Q: The target is a cyclic nucleotide-binding domain-containing protein from the Bacillus cereus group, possibly just one domain of it. Its sequence is: MKKICNSIKLAEYMKQNNIDSFFSNDMKPYMELIFFKKNEFICRENEEIDYLFFFVEGKAKAFNTLSNGKSVLLCFYDSLQLLGDVELIHSQKTASNVQVMADSYCVGLPLGKVRHQLFHDAKFL

The starting design is a 74-residue minibinder: RRRSVELAADSPEEAESFLNQFRYFLENGDVDGLDPDVAEVLRALKEIFDDEQLRDIYDFFKENPGGFVSINMN

Predicted complex (target, then binder):
């Protein structure tokens, strides 16, 4: 993943997707614009989560890998999708692989900075 | 606005049938004569993905037969 230093583009994605509406607290100072190149993974199953991601532009697939090396496709995304919220709330590792199928953008919220605020955020919970 | 389209392939035979119908769709550009549930999935994929991406999806299913397809759309 690549962090993009572009506050105008970040603010546009946040406004277009009403991202502030997910929180009671002001999370805007912690938000990062993140780029994923085609075929990169936003997350991998059984890894610890470091971000809450809002998938805001691009195309992605989610899937699990079985013990025999085959994959089970779960879903496709082409629009706003929140990633990592269930894992955060339930203190779980990532449940699935999410891989971008085209160059894509997320608004990322680094959990190391905001974990406490999120667990006390009535709208988020 | 959100729309979910789902398909499950519970057997190797169902997975092979899905792949054959997907290949027909890629070759002919239509869903006429295909199973209704497969046609719904293929139309939904066409709404989201271009031809190169559709081929990438086909190749993924060919290498990973079976499973579940859910498509979330705005």
């Amino acid at each position: 993943m690549k962090k993009i230093c572009n506050s105008i583009k970040l603010a546009e994605y946040m406004k277009q997707n009403n991202i502030d509406s997910f929180f009671s607290n002001d999370m805007k100072p912690y938000m990062e614009l993140i780029f994923f190149k085609k075929n990169e993974f936003i997350c991998r199953e059984n890894e610890e989560i470091d971000y809450l991601f809002f998938f805001v532009e691009g195309k992605a697939k989610a899937f699990n890998t079985l013990s025999n090396g085959k994959s089970v496709l779960l879903c496709f995304y082409d629009s706003l999708q929140l990633l990592g919220d269930v894992e955060l709330i339930h203190s779980q590792k990532t449940a699935s692989n999410v891989q971008v199928m085209a160059d894509s953008y997320c608004v990322g919220l680094p959990l190391g900075k905001v974990r406490h605020q999120l667990f006390h955020d009535a709208k988020f919970l | 606005r959100r729309r979910s389209v789902e398909l499950a392939a519970d057997s190797p035979e169902e997975a092979e049938s899905f792949l054959n119908q997907f290949r027909y769709f890629l070759e002919n550009g239509d869903v006429d004569g295909l199973d209704p549930d497969v046609a719904e999935v293929l139309r939904a994929l066409k709404e989201i993905f271009d031809d190169e991406q559709l081929r990438d999806i086909y190749d993924f299913f060919k290498e990973n037969p079976g499973g579940f397809v859910s498509i979330n759309m705005n």

How does it sit on the target?

A: It has no settled position. All structures and outcomes here are a structural model's predictions, plausible but unverified by measurement.

Q: The first trial is Q53->E/S70->I, in the binder's third helix and second strand, where neither residue has reliable contacts. Does it bind better or worse than the start?

A: Better, by prediction, and it becomes the baseline. E53 rests against target K59 and forms a salt bridge with it, while I70 grazes target L74. Pairing opposite charges may help locate the binder, though the two mutations share the credit.

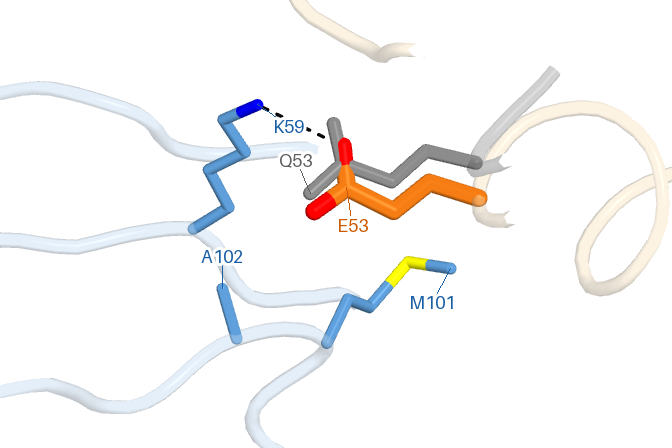
Q53->E near target K59, M101 and A102, with the old side chain gray, the new one orange and target residues blue. In every panel, a dashed line is a polar contact in that particular model; the text follows the consensus of the predictions, so the two can differ.

Q: Binder loop residue R2 hydrogen-bonds to target S79, and strand residue N72 brushes target C75 and F76. Should R2->N/N72->K bind worse than the baseline?

A: Yes, it is expected to, and its placement becomes uncertain. Shortening R2 may cost a hydrogen bond, but either mutation could be responsible.

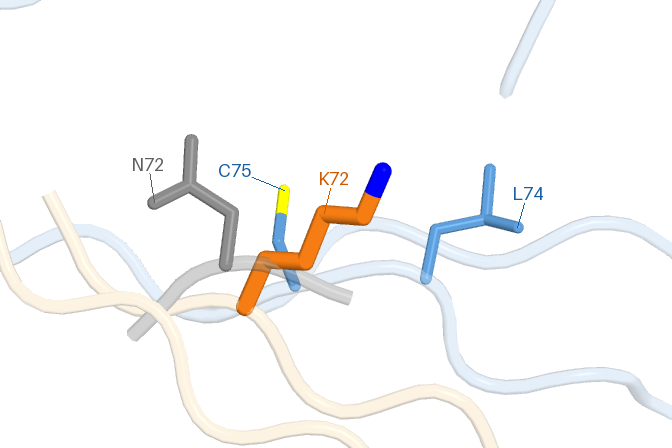
N72->K beside target L74 and C75.

Q: Binder L34, in a loop, has no lasting contact, while D56 in the third helix forms a salt bridge with target K38. Will L34->F/D56->E engage the target more strongly?

A: No, far less strongly in the model, with no dependable docking. Glutamate keeps the charge, so its extra length or the bulkier F34 may be the trouble.

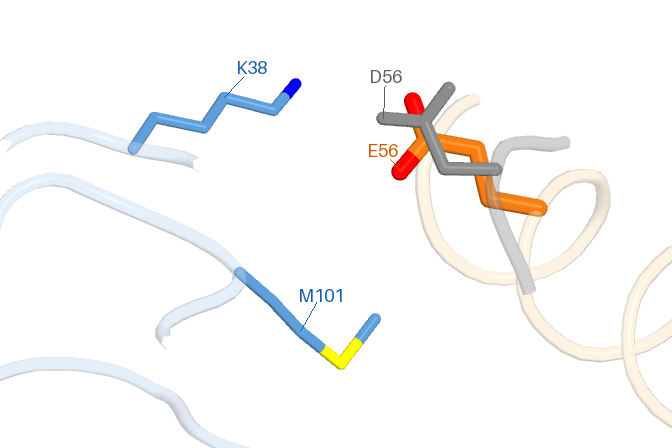
D56->E near target K38 and M101.

Q: Binder helix residue R55 makes no regular contact. Strand residue I71 lies against target L73 and shares a backbone hydrogen bond with target L74. Is binding preserved in R55->E/I71->V?

A: No, predicted binding is reduced. E55 stays clear, and V71 only skims target F76. Binder R2 gains hydrogen bonds to target Q81 and the L80 backbone, which apparently do not offset the lost strand pairing.

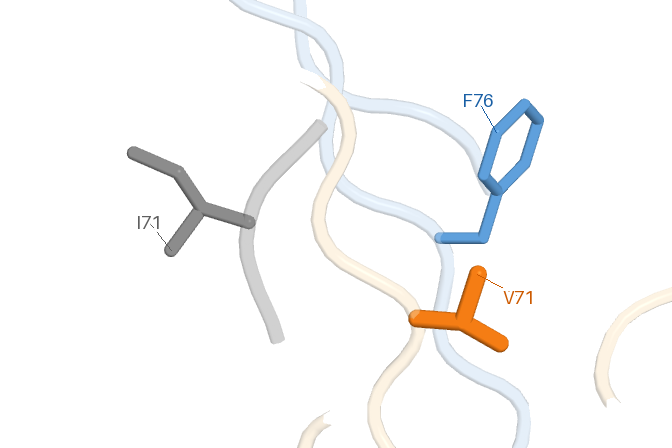
I71->V near target F76, with the old binder laid onto the new pose.

Q: Binder loop residue F68 lightly touches target S71 and V72, and I71 pairs with that same target strand. Is complex formation favoured by F68->H/I71->L?

A: It is computed to be disfavoured. H68 makes backbone hydrogen bonds with target V72 and L74 and leans on L73, while L71 moves to target F76. The strand seems to have slipped into a less suitable alignment.

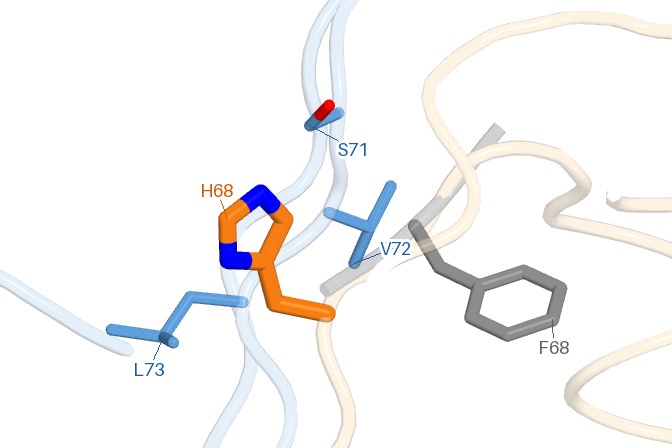
F68->H beside target S71, V72 and L73.

Q: In the binder's loops, F49 nestles against target K59, F76 and M101, and G66 grazes target K70 and S71. Does F49->W/G66->A strengthen the hold?

A: No, predicted binding gets much weaker, and no clear arrangement emerges. Tryptophan may overfill the site, or alanine may restrict a turn that needs glycine's flexibility.

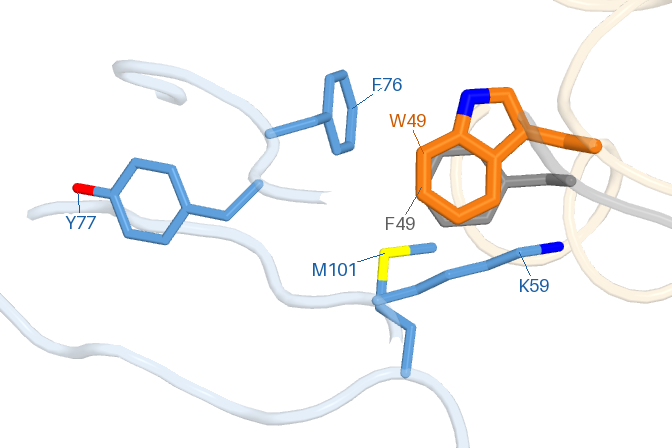
F49->W among target K59, F76, Y77 and M101.

Q: F49->Y/D56->S alters that same binder phenylalanine and the aspartate paired with target K38. Is it better or worse than the baseline?

A: Far worse, the model suggests, with no secure placement. Serine cannot form the salt bridge, and tyrosine brings a hydroxyl to a largely greasy patch. Either could matter.

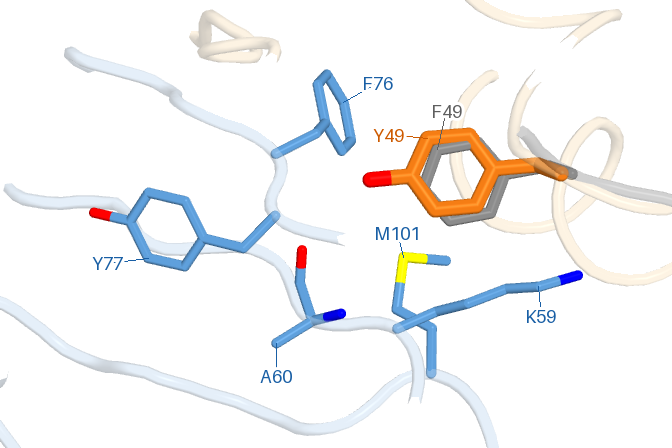
F49->Y near target K59, F76 and M101, with the variant laid onto the earlier design's pose.

Q: Binder E53 and D56 pair with target K59 and K38, respectively. Should E53->D/D56->N bind worse?

A: Yes, it is expected to be much worse, and the docking becomes unreliable. One acid is shortened and the other neutralized, so these lysines probably need both reach and charge from their partners.

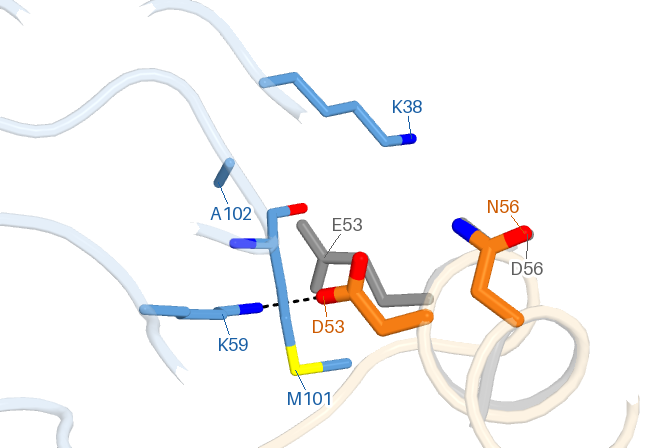
E53->D/D56->N near target K38, K59 and M101.

Q: Binder F61, in the third helix, presses on target L74. F68 brushes target S71 and V72, and N72 brushes target C75 and F76. Will F61->V/F68->E/N72->K engage more strongly?

A: Yes, far more strongly by prediction, making this the new baseline. V61 only grazes target L74. E68 contacts and hydrogen-bonds to target S71, and its backbone pairs with V72. Binder I70 now makes backbone hydrogen bonds with target V72 and L74, binder K72 makes one with L74, and both lie against target L73.

The smaller V61 may leave room for the strands to zip together, though no mutation is isolated. N72->K also appeared in a weaker variant, so context seems to matter.

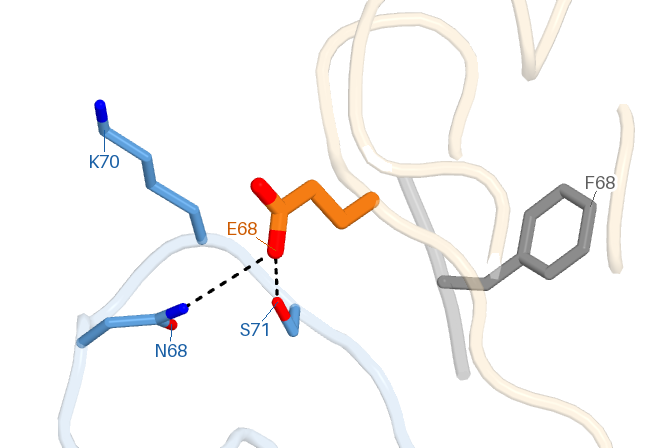
F68->E near target N68, K70 and S71, with the old binder laid onto the new pose.

Q: Binder I48, in the second helix, has a backbone hydrogen bond to target K59 and rests on target D78. V61 skims target L74, and I70 pairs with the target strand. Is binding preserved in I48->L/V61->F/I70->V?

A: No, modelled binding falls sharply, and the position is no longer defined. Restoring phenylalanine may crowd the paired strands, although the other two mutations also reshape interface side chains.

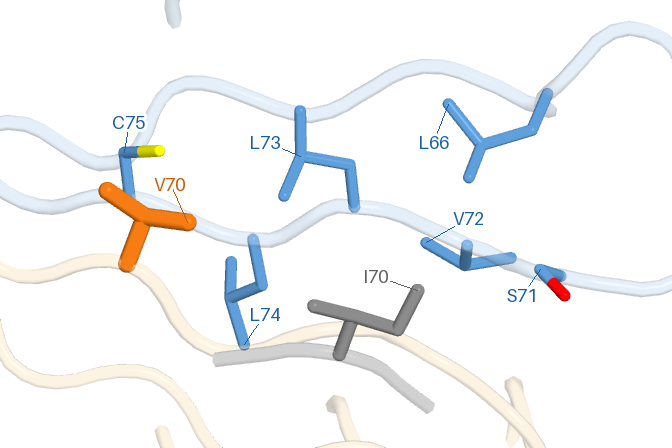
I70->V beside target V72, L73 and L74, with the variant laid onto the earlier design's pose.

Q: Binder loop residue D50 just reaches target K59, while E53 and D56 hold their salt bridges to the target lysines. Is complex formation favoured by D50->Y/E53->R/D56->A?

A: It is strongly disfavoured in the prediction, which finds no consistent fit. Three acids disappear, and arginine probably repels the lysine that E53 attracted.

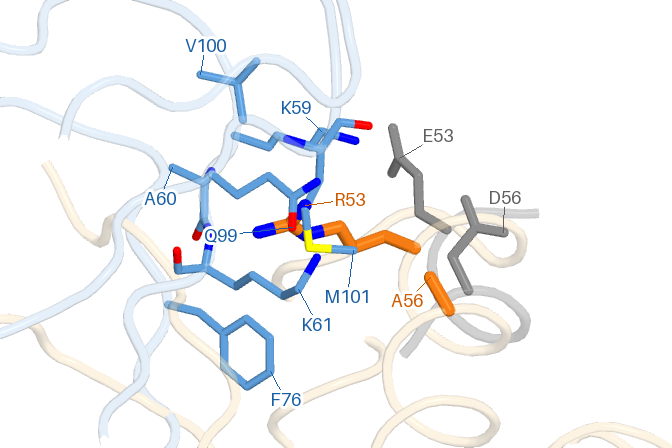
E53->R/D56->A near target K59, K61 and M101, with the variant laid onto the earlier design's pose.

Q: Binder S17, in the first helix, has no stable contact, and I71 now sits against target L74. Does S17->R/I71->V strengthen the hold?

A: No, it is computed to be much weaker. R17 stays off the target, V71 lies on target F76, and binder K72 picks up target C75. Binder D56 loses its bridge to target K38, so a shifted strand may be disturbing the helix too.

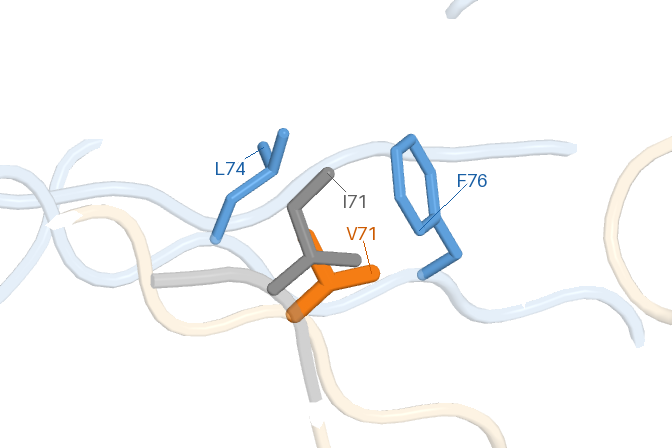
I71->V near target L74 and F76.

Q: Binder F60, in the third helix, fits against target K61, F63 and L74, and strand residue V69 brushes target V72. Does F60->Y/V69->N bind better or worse?

A: Predicted binding drops steeply, leaving the placement unresolved. Both mutations add polarity at mostly hydrophobic contacts, and asparagine is also a poorer strand former than valine.

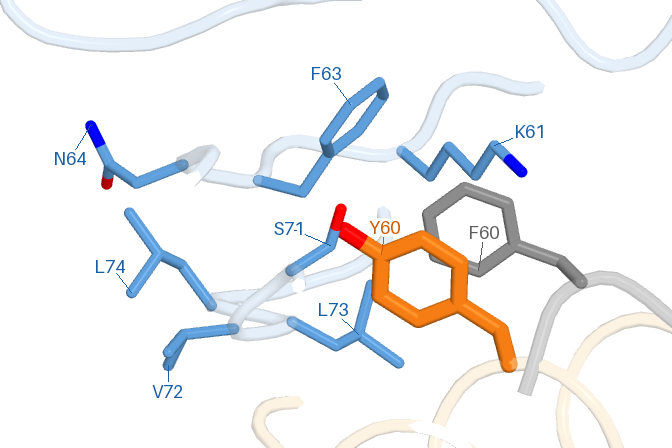
F60->Y among target K61, F63 and L74.

Q: Neither binder E14, in the first helix, nor D32, in a loop, keeps contact with the target. Should E14->K/D32->E bind worse?

A: No, it should bind better according to the model, and it becomes the baseline. Both residues remain off the interface, while binder V69 gains packing against target L74. Any effect is presumably indirect, since the contacts do not explain how it arises.

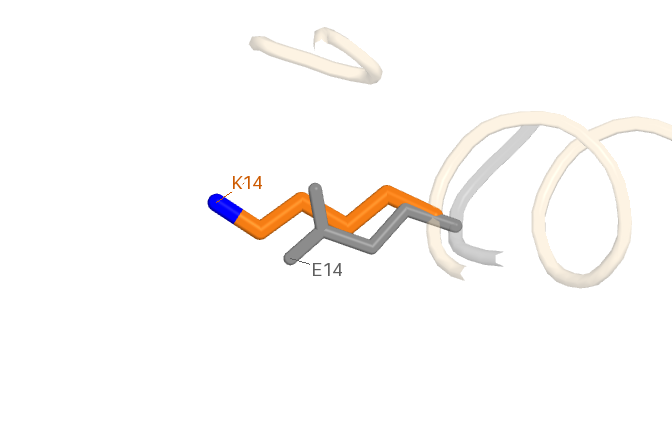
E14->K, with no target residue near enough to draw.

Q: Binder E40 and R55, in the second and third helices, also lack lasting contacts. Will E40->A/R55->E engage more strongly?

A: No, about as strongly by prediction, so the baseline stays. Neither new residue holds contact, and a new salt bridge from binder R2 to target D78 brings no clear gain. This hints that I71->V was the costly half of R55->E/I71->V.

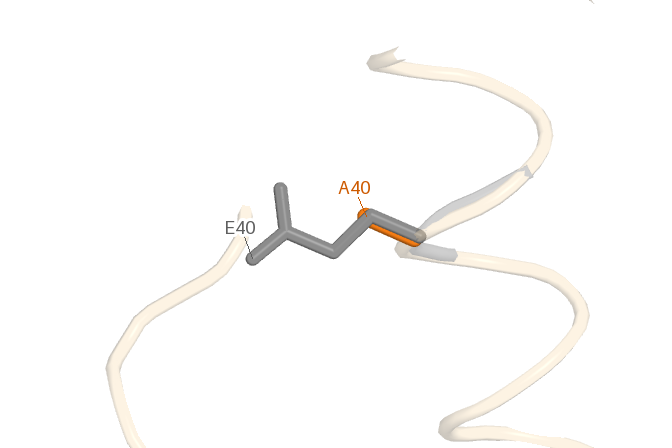
E40->A, with no target residue within drawing range.

Q: Binder F49 sits against target K59, F76 and M101, F60 against target K61, F63 and L74, and V69 against target L74. Is binding preserved in F49->W/F60->T/V69->I?

A: No, it is expected to be greatly reduced, and the binder finds no definite seat. One ring grows and another vanishes, probably spoiling the fit at both patches.

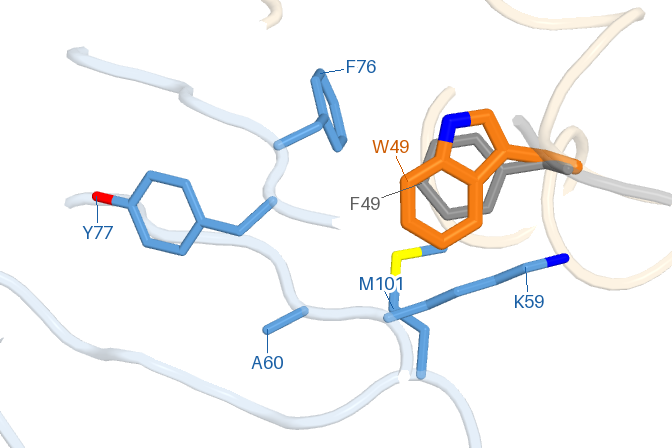
F49->W near target K59, F76 and M101.

Q: Binder R2 and D51, the latter at the start of the third helix, have no steady partners here, and I71 rests on target L74. Is complex formation favoured or disfavoured by R2->N/D51->P/I71->V?

A: Neither; computed binding is about unchanged, and the baseline stands. N2 and P51 stay clear, while V71 lightly touches target L74 and F76. Proline often suits a helix start, and valine may be tolerable here because it keeps some contact with L74.

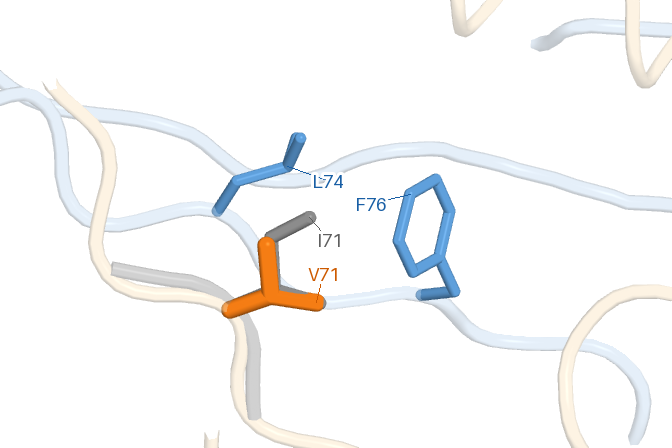
I71->V beside target L74 and F76.

Q: Binder A9, in the first strand, has no regular contact, D56 pairs with target K38, and I71 lies on target L74. Does A9->I/D56->E/I71->V strengthen the hold?

A: No, predicted binding gets weaker, and the binder shifts. I9 stays clear, E56 keeps the bridge, and V71 only grazes target F76. Binder I48 gains packing on target K59, and E68 slides from target K70 to L73 and the L74 backbone. Binder E52 loses its bridge to target K38, and binder N64 leaves target V72. Keeping the charge at binder position 56 seems insufficient when the strand slips.

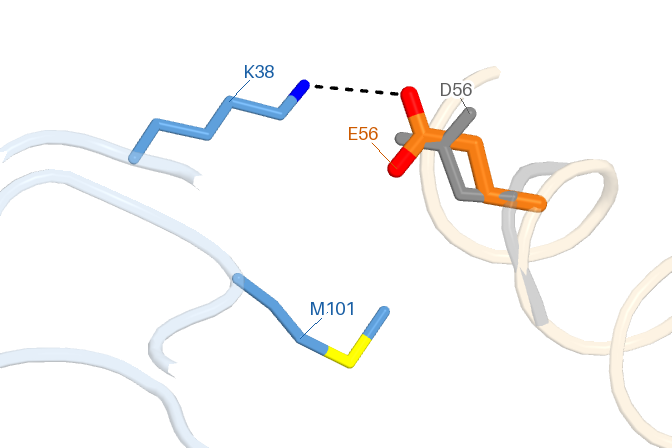
D56->E beside target K38 and M101.

Q: Binder loop residue D10 brushes target S71, and F60 contacts target K61, F63 and L74. Binder I70 pairs with target V72 and L74 while resting on L73. Is D10->S/F60->Y/I70->F better or worse?

A: Far worse in the model, with no trustworthy placement. F60->Y again accompanies a large loss, suggesting that its hydroxyl fits poorly, though the bulky F70 could also disrupt the pairing.

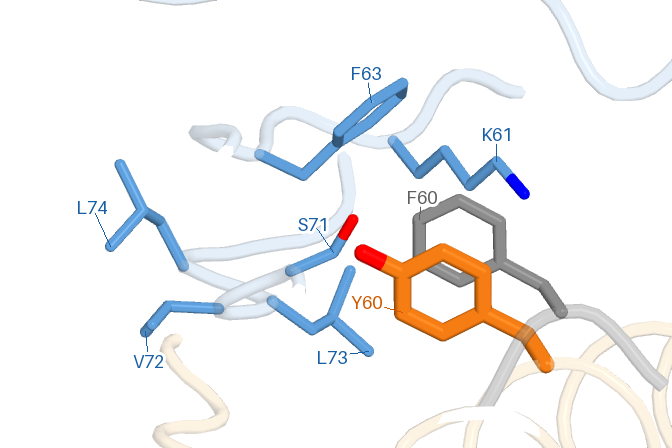
F60->Y near target K61, F63, V72 and L74.

Q: Which design is best overall?

A: The one carrying E14->K/D32->E/Q53->E/F61->V/F68->E/S70->I/N72->K. It is predicted to bind far better than the start, with a well-defined interface.

Its sequence is: RRRSVELAADSPEKAESFLNQFRYFLENGDVEGLDPDVAEVLRALKEIFDDEELRDIYDFVKENPGGEVIIKMN

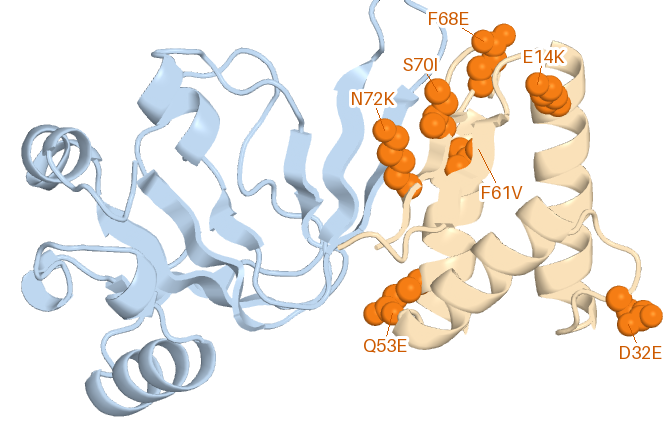
The final complex, with the target pale blue, the binder pale orange and side chains that differ from the start as orange spheres.

Q: What does this target want from a binder?

A: The predictions favour strand pairing, hydrophobic packing and well-placed acids. Binder E68, I70 and K72 pair their backbones with target V72 and L74, and E68 also hydrogen-bonds to target S71. Binder V69 and I71 cover target L74, with a small valine nearby at binder position 61.

Phenylalanine is favoured at binder positions 49 and 60, the first against target K59, F76 and M101, the second against target K61, F63 and L74. Binder L45, I57 and M73 add nonpolar contact with target F76. Among the acids, binder E53 meets target K59, while E52 and D56 meet target K38.

The predictions argue against removing or resizing E53 and D56, replacing either phenylalanine, or restoring bulk at binder position 61. Valine at binder position 71 is at best neutral in the variants tried. Because every trial combines mutations, these preferences for individual positions remain inferences.